# Mutating a nanobody against DsrH

The starting design is a 113-residue nanobody modelled against the DsrH protein from Bermanella. All structures and binding effects here are computed, not measured, and may be mistaken.

Target sequence: MSHSNNLHLVQRSPFTHSSLKDCLNVASENDSILLMQDGVFALQQSLNPKQAIYAIKADCLARGLDTNLQNVQYLSMDEMVTLCSQHKQSISWF

Starting nanobody: DVQLQASGGGSVQAGGSLRLSCVASQNISSLDSIGWYRQVPGSQRERVALILFGRPFIAGSVEGRFTISRDNAKNSIYLQMNNLKPEDSAVYYCRASRGGNYWGQGTQVTVSS

Here is the predicted structure of the unmutated complex.
């Protein structure tokens, strides 16, 4: 039985797009946020949403970002597949 | 809040084994994730094992030597550490997530050659 709600895939930088802002306006507290591709640049700012925060580790490393934030779960691609399978649906934000 | 109590650390010679335990204050099946990190002084902590929505993952650096398991009835997870090496010496922490992130107190593992 799944207890998870929606998974929001945020793929664009908050410095160039409103994707994360728009996502946070509609996400429920029980939703999860997965930062991927340029969306990982959100980790360079203060980010304290109620939702669980995940980030693709390889995308962070490719962009020179550390993977040491304690409020973020950094995932491999295999772990991302598991994360996606455990949510009701995935919603992409470009 | 999720409270976590880690135990089972100690001193062991290289090649030996230890089993770490982490007891959670809440039903571990309701957590998004629970797992083990380790840290040596002066370094970032590194994840060595994770149960993510019930599926186990082991870090490549300890694959084949460490396994993670859970006992839902005891609200516990375990890290079985076999064939220990001096580089496995660290403080080990358990971590859980359910929206927020929760850390246990560390337990020291010391592996002597």

Residues are numbered sequentially along each chain, not by an antibody scheme. The nanobody's CDR2 loop lies against a target helix, with Leu52, Phe53 and Phe57 covering the stretch from Asp78 to Gln86. Next door, the target's strand residue Gln73 hydrogen-bonds to the binder's Ser33 (CDR1), Tyr37 and Arg47 (framework), and Arg95 (CDR3). Arg47 also forms a salt bridge with target Glu79, while CDR3 meets the target loop from Gln70 to Val72.

Each step mutates the binder, starting from the best design so far.

1. Leu50Phe/Phe53Leu/Arg95Tyr replaces a leucine resting on target Gln73, a ring on Leu83, Gln86 and His87, and an arginine bonded to Gln73 and the backbone of Gln70 and Val72. Is binding enhanced? No, it is predicted to be diminished, and the starting design stays. The binder settles differently: Phe50 only grazes Gln73, Leu53 lies on target Glu79 and Leu83, and Tyr95 bonds to Gln73 alone. Losing arginine's hold on the backbone may contribute.

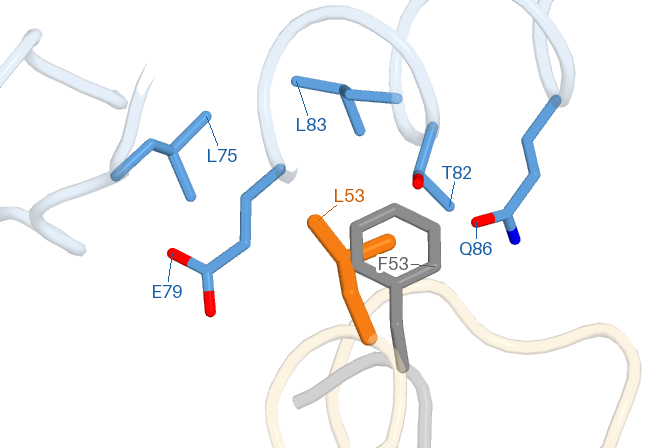
Phe53Leu near target Glu79, Leu83 and Gln86, with the old binder laid onto the new pose; in all close-ups the old side chain is gray, the new one orange and the target's residues blue. Here and below, any dashes link polar atoms that lie close in one sampled model; some don't hold up in repeat predictions, and the text doesn't count them.

2. Arg55Tyr/Gly99Arg changes residues that merely brush the target, at Thr82 and from Lys50 to Ala52 respectively. Would this variant bind better or worse? Better, by prediction, so both mutations carry forward. Tyr55 packs against Thr82, and Arg99 hydrogen-bonds to target Asn30. Both probably put underused positions to work, though their shares can't be separated.

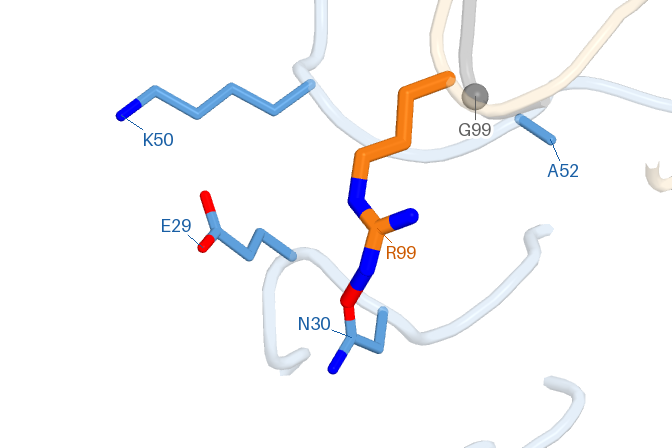
Gly99Arg near target Glu29, Asn30, Lys50 and Ala52.

3. Phe53His/Arg99Tyr alters the ring on target Leu83, Gln86 and His87, and the arginine bonded to Asn30. Where does it land relative to the best design so far? Far below it in predicted binding. Tyr99 keeps a bond to Asn30 and leans on target Glu29, but His53 retains only Gln86. The more polar ring may be a poor cover for Leu83.

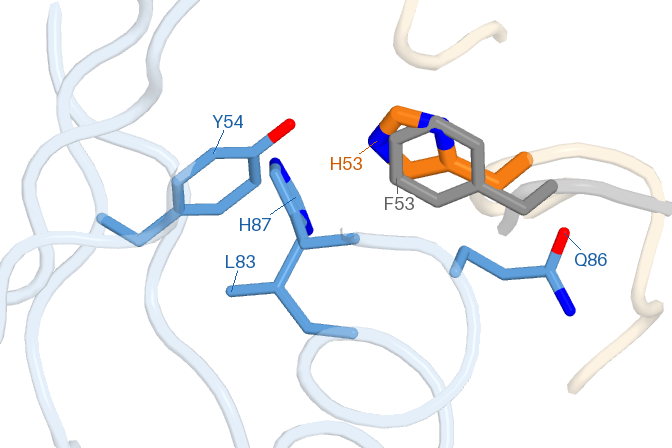
Phe53His near target Tyr54, Leu83, Gln86 and His87.

4. Leu52Ala/Tyr55Ala trims side chains that pack on target Glu79 and Thr82. Should that raise or lower binding? Most likely lower it, and sharply. The model finds no reliable placement for the binder, perhaps because two methyl groups leave too little surface against the helix.

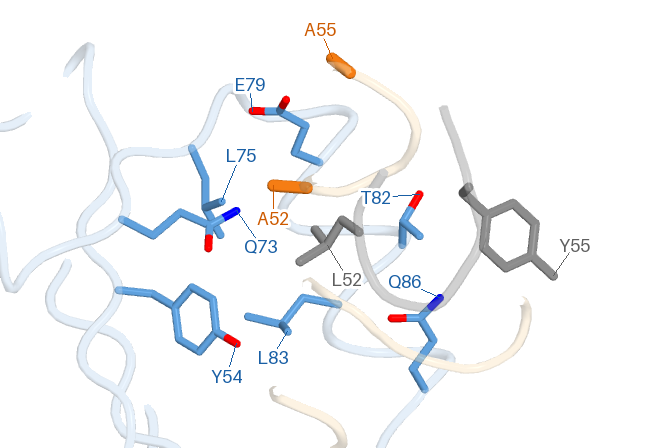
Leu52Ala/Tyr55Ala near target Leu75, Glu79, Thr82 and Leu83.

5. Phe57 covers target Asp78, Glu79 and Thr82, and Arg99 bonds to Asn30. With Phe57Gly/Arg99Glu, would the binder hold on more firmly? No, it is expected to hold far less firmly, and its pose becomes uncertain. Glycine removes the ring, while glutamate brings a negative charge near target Glu29. Either could hurt.

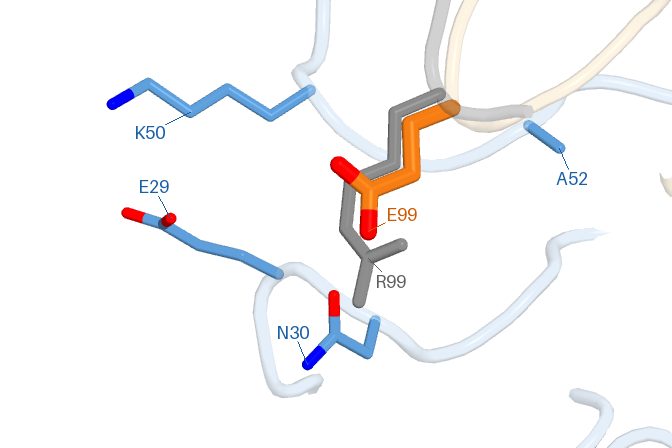
Arg99Glu near target Glu29, Asn30, Lys50 and Ala52.

6. Leu50 rests on target Gln73, Gly100 has no lasting contact, and Asn101 touches Asn71. Does Leu50Phe/Gly100Asn/Asn101Asp compromise binding? No, it strengthens predicted binding, and all three mutations are kept. Phe50 now packs on target Leu75 and Glu79, Asn100 rests on Asn71, and Asp101 hydrogen-bonds with Asn71 through backbone atoms. The binder's Asp32 gains a bond to target Tyr54, and Arg99 reaches the backbone of target Lys50. These gains apparently outweigh the bonds that Tyr37 and Arg47 lose to Gln73. Phe50 sits differently than in step 1, so its companions seem to matter.

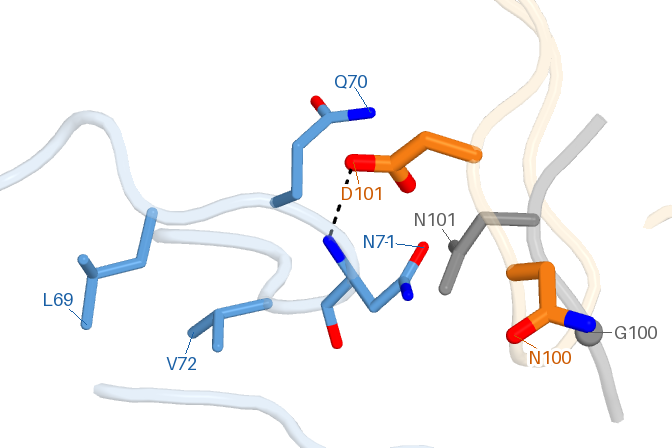
Gly100Asn/Asn101Asp near target Leu69, Gln70, Asn71 and Val72.

7. Phe53Gln/Arg95Val exchanges the ring on target Leu83, Gln86 and His87, and the arginine bonded to Val72's backbone. Is binding enhanced? No, the prediction is that it is greatly diminished, with no dependable pose. Glutamine offers less nonpolar surface and valine's side chain cannot hydrogen-bond, so both parts of the interface plausibly suffer.

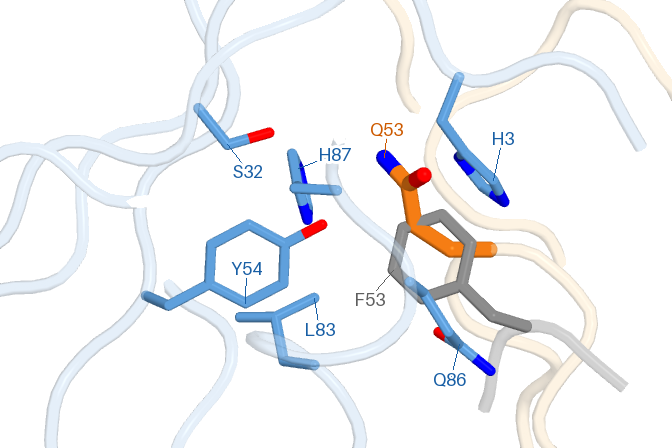
Phe53Gln near target Tyr54, Leu83, Gln86 and His87.

8. Ser33 hydrogen-bonds to target Gln73, and Arg99 to the backbone of target Pro49 and Lys50. Would Ser33Leu/Arg99Asn bind better or worse? Much worse, according to the model. The binder shifts, and neither new residue keeps a steady contact. Leucine lacks serine's hydroxyl, and asparagine may be too short to stand in for arginine.

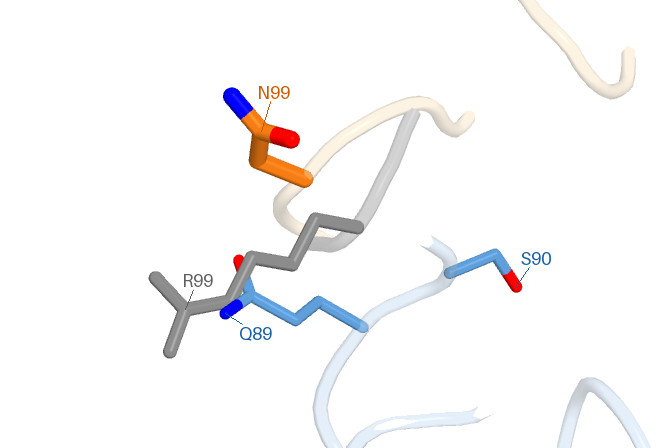
Arg99Asn near target Gln89 and Ser90, with the old binder laid onto the new pose.

9. Asp32 bonds to target Tyr54, and Leu52 packs on target Glu79. Where does Asp32Asn/Leu52Gly land? Far below the best design so far in predicted binding, without a trustworthy pose. As in step 4, shrinking Leu52 may leave a gap, although losing Asp32's charge could also matter.

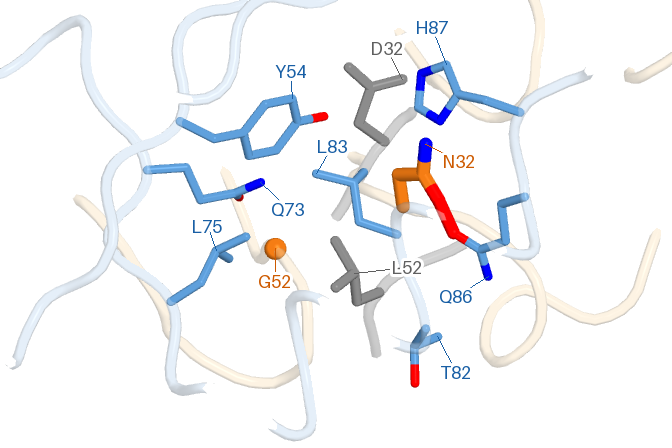
Asp32Asn/Leu52Gly near target Tyr54, Gln73, Leu75 and Thr82.

10. Phe50Lys/Ser97Tyr/Asp101Tyr changes residues that touch the target at Leu75 and Glu79, at Gln73, and at Asn71, respectively. Should binding rise or fall? Most likely fall, by a lot. Lys50 forms a salt bridge with Glu79, and both tyrosines make broad contact around target Val72. However, Leu75 loses its ring, and the binder's Arg47 and Arg95 lose their bonds to the target backbone. The new contacts may come at the cost of more valuable ones.

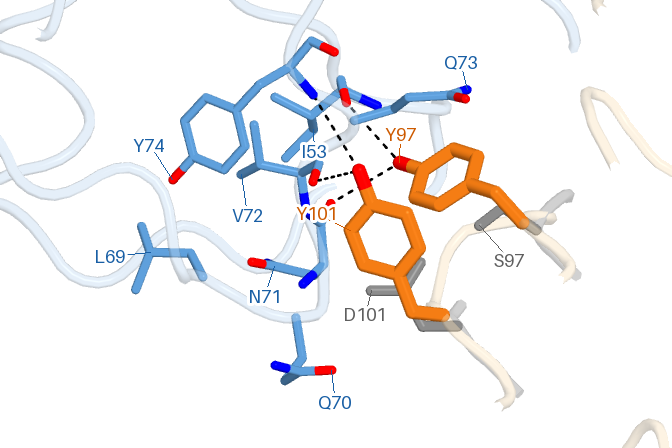
Ser97Tyr/Asp101Tyr near target Ile53 and Gln70 through Tyr74.

11. Phe57 lies on target Glu79 and Thr82, and Asn100 on Asn71. Would Phe57Leu/Asn100Arg give a firmer hold? No, the computed hold is far weaker, and no convincing pose emerges. Leucine may not replace a flat ring against the helix, or arginine may be awkward beside Asn71.

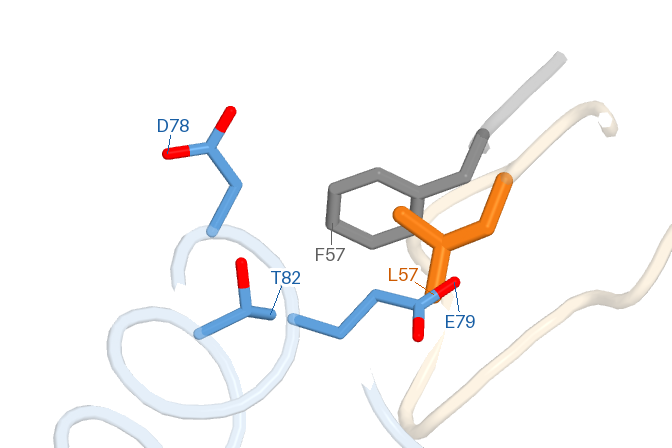
Phe57Leu near target Asp78, Glu79 and Thr82.

12. Phe53His/Arg99Tyr returns on the current design, where Phe53 still covers target Leu83, Gln86 and His87, but Arg99 bonds to the backbone of Pro49 and Lys50. Does it compromise binding here? Yes, severely in the prediction, and this time the pose is unresolved. The result echoes step 3 without revealing which mutation costs more.

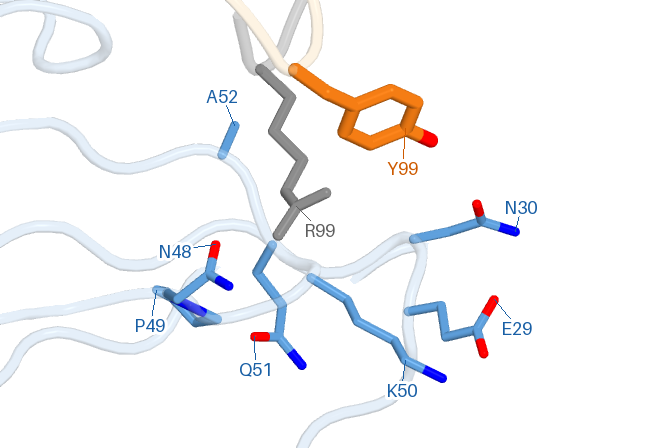
Arg99Tyr near target Glu29, Asn30, Pro49 and Lys50, with the variant laid onto the earlier design's pose.

13. Asp32Ser/Arg99Tyr replaces the hydrogen-bond partners of target Tyr54 and of the Pro49 and Lys50 backbone. Is binding enhanced? No, modelled binding drops steeply. Ser32 hardly reaches Tyr54, and Tyr99 turns to target Asn30. The binder's Ser97, Asn100 and Trp103 also lose contacts, suggesting that the whole CDR3 side loosens.

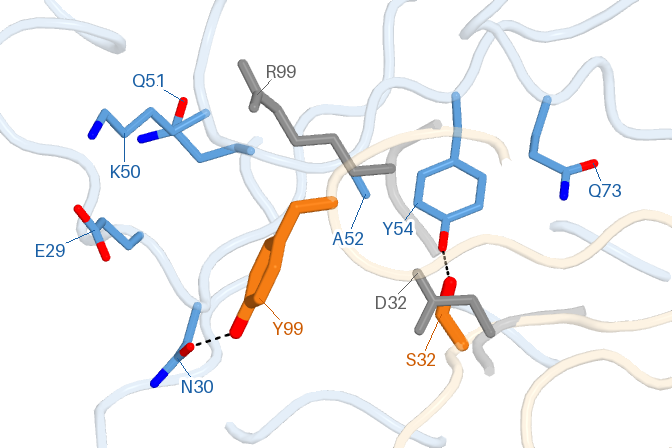
Asp32Ser/Arg99Tyr near target Asn30, Lys50, Tyr54 and Gln73.

14. Phe53 sits on target Leu83, Gln86 and His87, while Asp101 bonds to Asn71. Would Phe53Lys/Asp101Phe bind better or worse? Far worse, the model predicts. Lys53 keeps Leu83 and Gln86, and Phe101 packs from target Asn71 to Gln73 without the old hydrogen bonding. The binder's Asp32 leaves Tyr54 and Phe50 leaves Leu75, so the disturbance appears to spread.

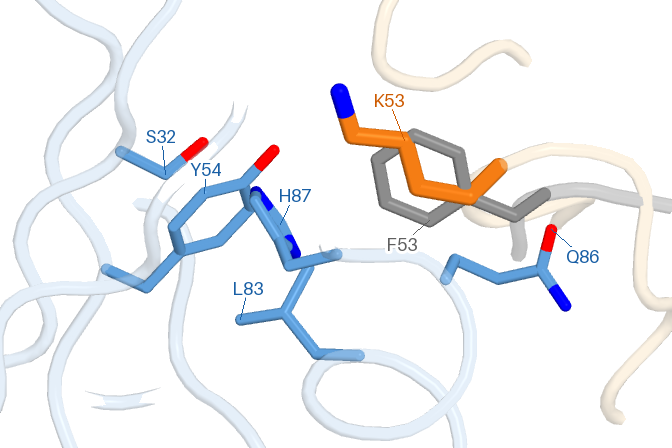
Phe53Lys near target Tyr54, Leu83, Gln86 and His87.

15. Phe53Leu/Phe57Tyr changes two rings, one on target Leu83, Gln86 and His87, the other on Glu79 and Thr82. Where does it land? Below the best design so far, by prediction. Tyr57 keeps its packing and adds a hydrogen bond to Thr82, but Leu53 misses His87, and the binder's Asp32 loses Tyr54. Leucine may preserve only part of what the ring at 53 provides.

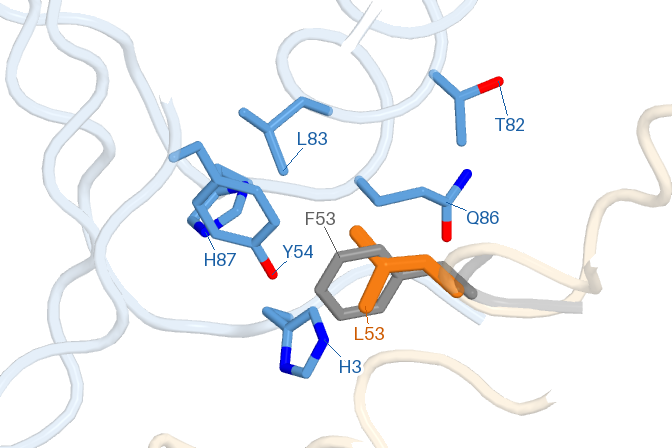
Phe53Leu near target Thr82, Leu83, Gln86 and His87.

16. Ser33 bonds to target Gln73, and Phe57 packs on Glu79 and Thr82. Should Ser33Arg/Phe57Leu raise or lower binding? Most likely lower it greatly, and the binder cannot be placed with confidence. Arginine may crowd a site suited to serine, and Leu57 again lacks the ring, as in step 11.

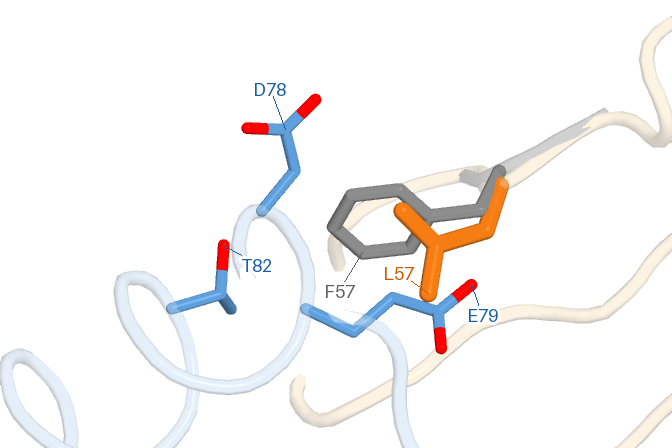
Phe57Leu near target Asp78, Glu79 and Thr82, with the variant laid onto the earlier design's pose.

17. Phe57 rests on target Glu79 and Thr82, and Ser97 on Gln73. Would Phe57Tyr/Ser97Tyr hold the target more firmly? Yes, it is predicted to, and both mutations carry forward. Tyr57 hydrogen-bonds to Thr82 while staying on Glu79. Tyr97 packs among target Ala52, Tyr54, Asn71, Val72 and Gln73, and bonds to the backbone of Ile53 and Asn71. It seems to fill space that serine left open. Each tyrosine appeared earlier in a losing variant (steps 10 and 15), which suggests that the accompanying mutations caused those losses.

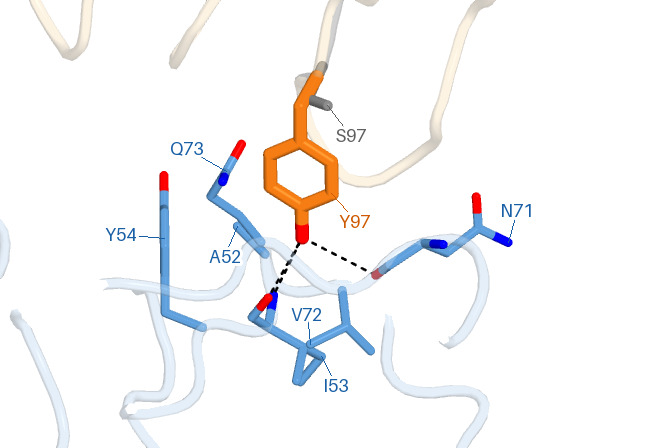
Ser97Tyr near target Ala52, Ile53, Tyr54, Asn71, Val72 and Gln73.

18. Ser33 bonds to target Gln73, and Phe50 now spans Gln73, Leu75 and Glu79. Does Ser33Trp/Phe50Asn compromise binding? Yes, heavily, as computed. Trp33 touches Gln73 without a hydrogen bond, Asn50 trades the ring's packing for a bond to Glu79, and the binder's Arg47 lets go of target Tyr74. As in step 10, a polar link to Glu79 seems a poor substitute for nonpolar contact.

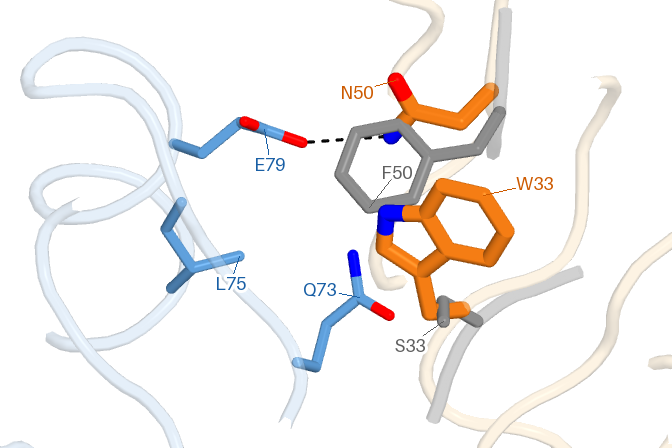
Ser33Trp/Phe50Asn near target Gln73, Leu75 and Glu79.

19. Tyr55 and Tyr57 meet the target helix at Thr82 and Glu79, while Arg99 bonds to target Asn30 and Glu29's backbone. Is binding enhanced by Tyr55Leu/Tyr57Asp/Arg99Tyr? No, it is expected to be much diminished, and the pose is in doubt. Two rings leave the helix, and Asp57 may be repelled by target Asp78 and Glu79.

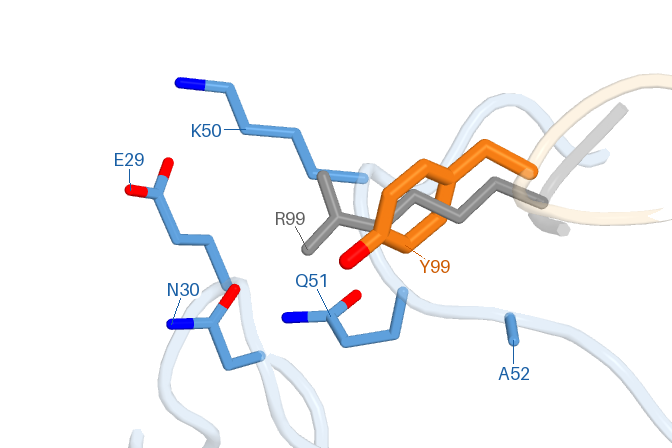
Arg99Tyr near target Glu29, Asn30, Lys50 and Ala52.

The best design overall comes from step 17 and carries Leu50Phe/Arg55Tyr/Phe57Tyr/Ser97Tyr/Gly99Arg/Gly100Asn/Asn101Asp. Its modelled interface is confident, and its predicted binding is far better than the starting design's.

Final nanobody: DVQLQASGGGSVQAGGSLRLSCVASQNISSLDSIGWYRQVPGSQRERVAFILFGYPYIAGSVEGRFTISRDNAKNSIYLQMNNLKPEDSAVYYCRAYRRNDYWGQGTQVTVSS

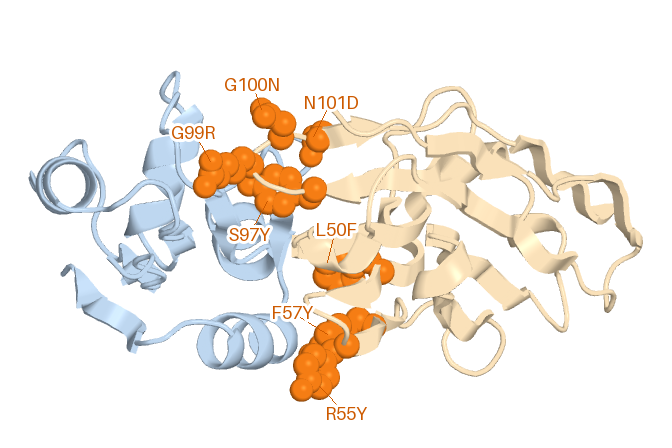
The whole final complex, with the target pale blue, the binder pale orange and the side chains that differ from the start as orange spheres.

So what does DsrH want from a binder? Every step combines mutations, so preferences at single positions are inferences. Over target Leu75 and the helix from Glu79 to Gln86, the predictions favor large nonpolar and aromatic side chains: the binder's Phe50, Leu52, Phe53, Tyr55 and Tyr57. Variants that shrink these or put charged or small polar residues in their place all fare worse.

Along the target's strands and loops, the predictions favor well-placed hydrogen bonds. The binder's Asp32 pairs with target Tyr54, the small Ser33 with Gln73, and Asp101 with Asn71. Long, positive arginines at 47, 95 and 99 reach the target backbone, with Arg47 also pairing with Glu79, and Tyr97 combines broad packing with backbone bonds. The predictions argue against bulk at 33, rings at 101, replacing Arg95 or Arg99, and any new contact that comes at the expense of this network.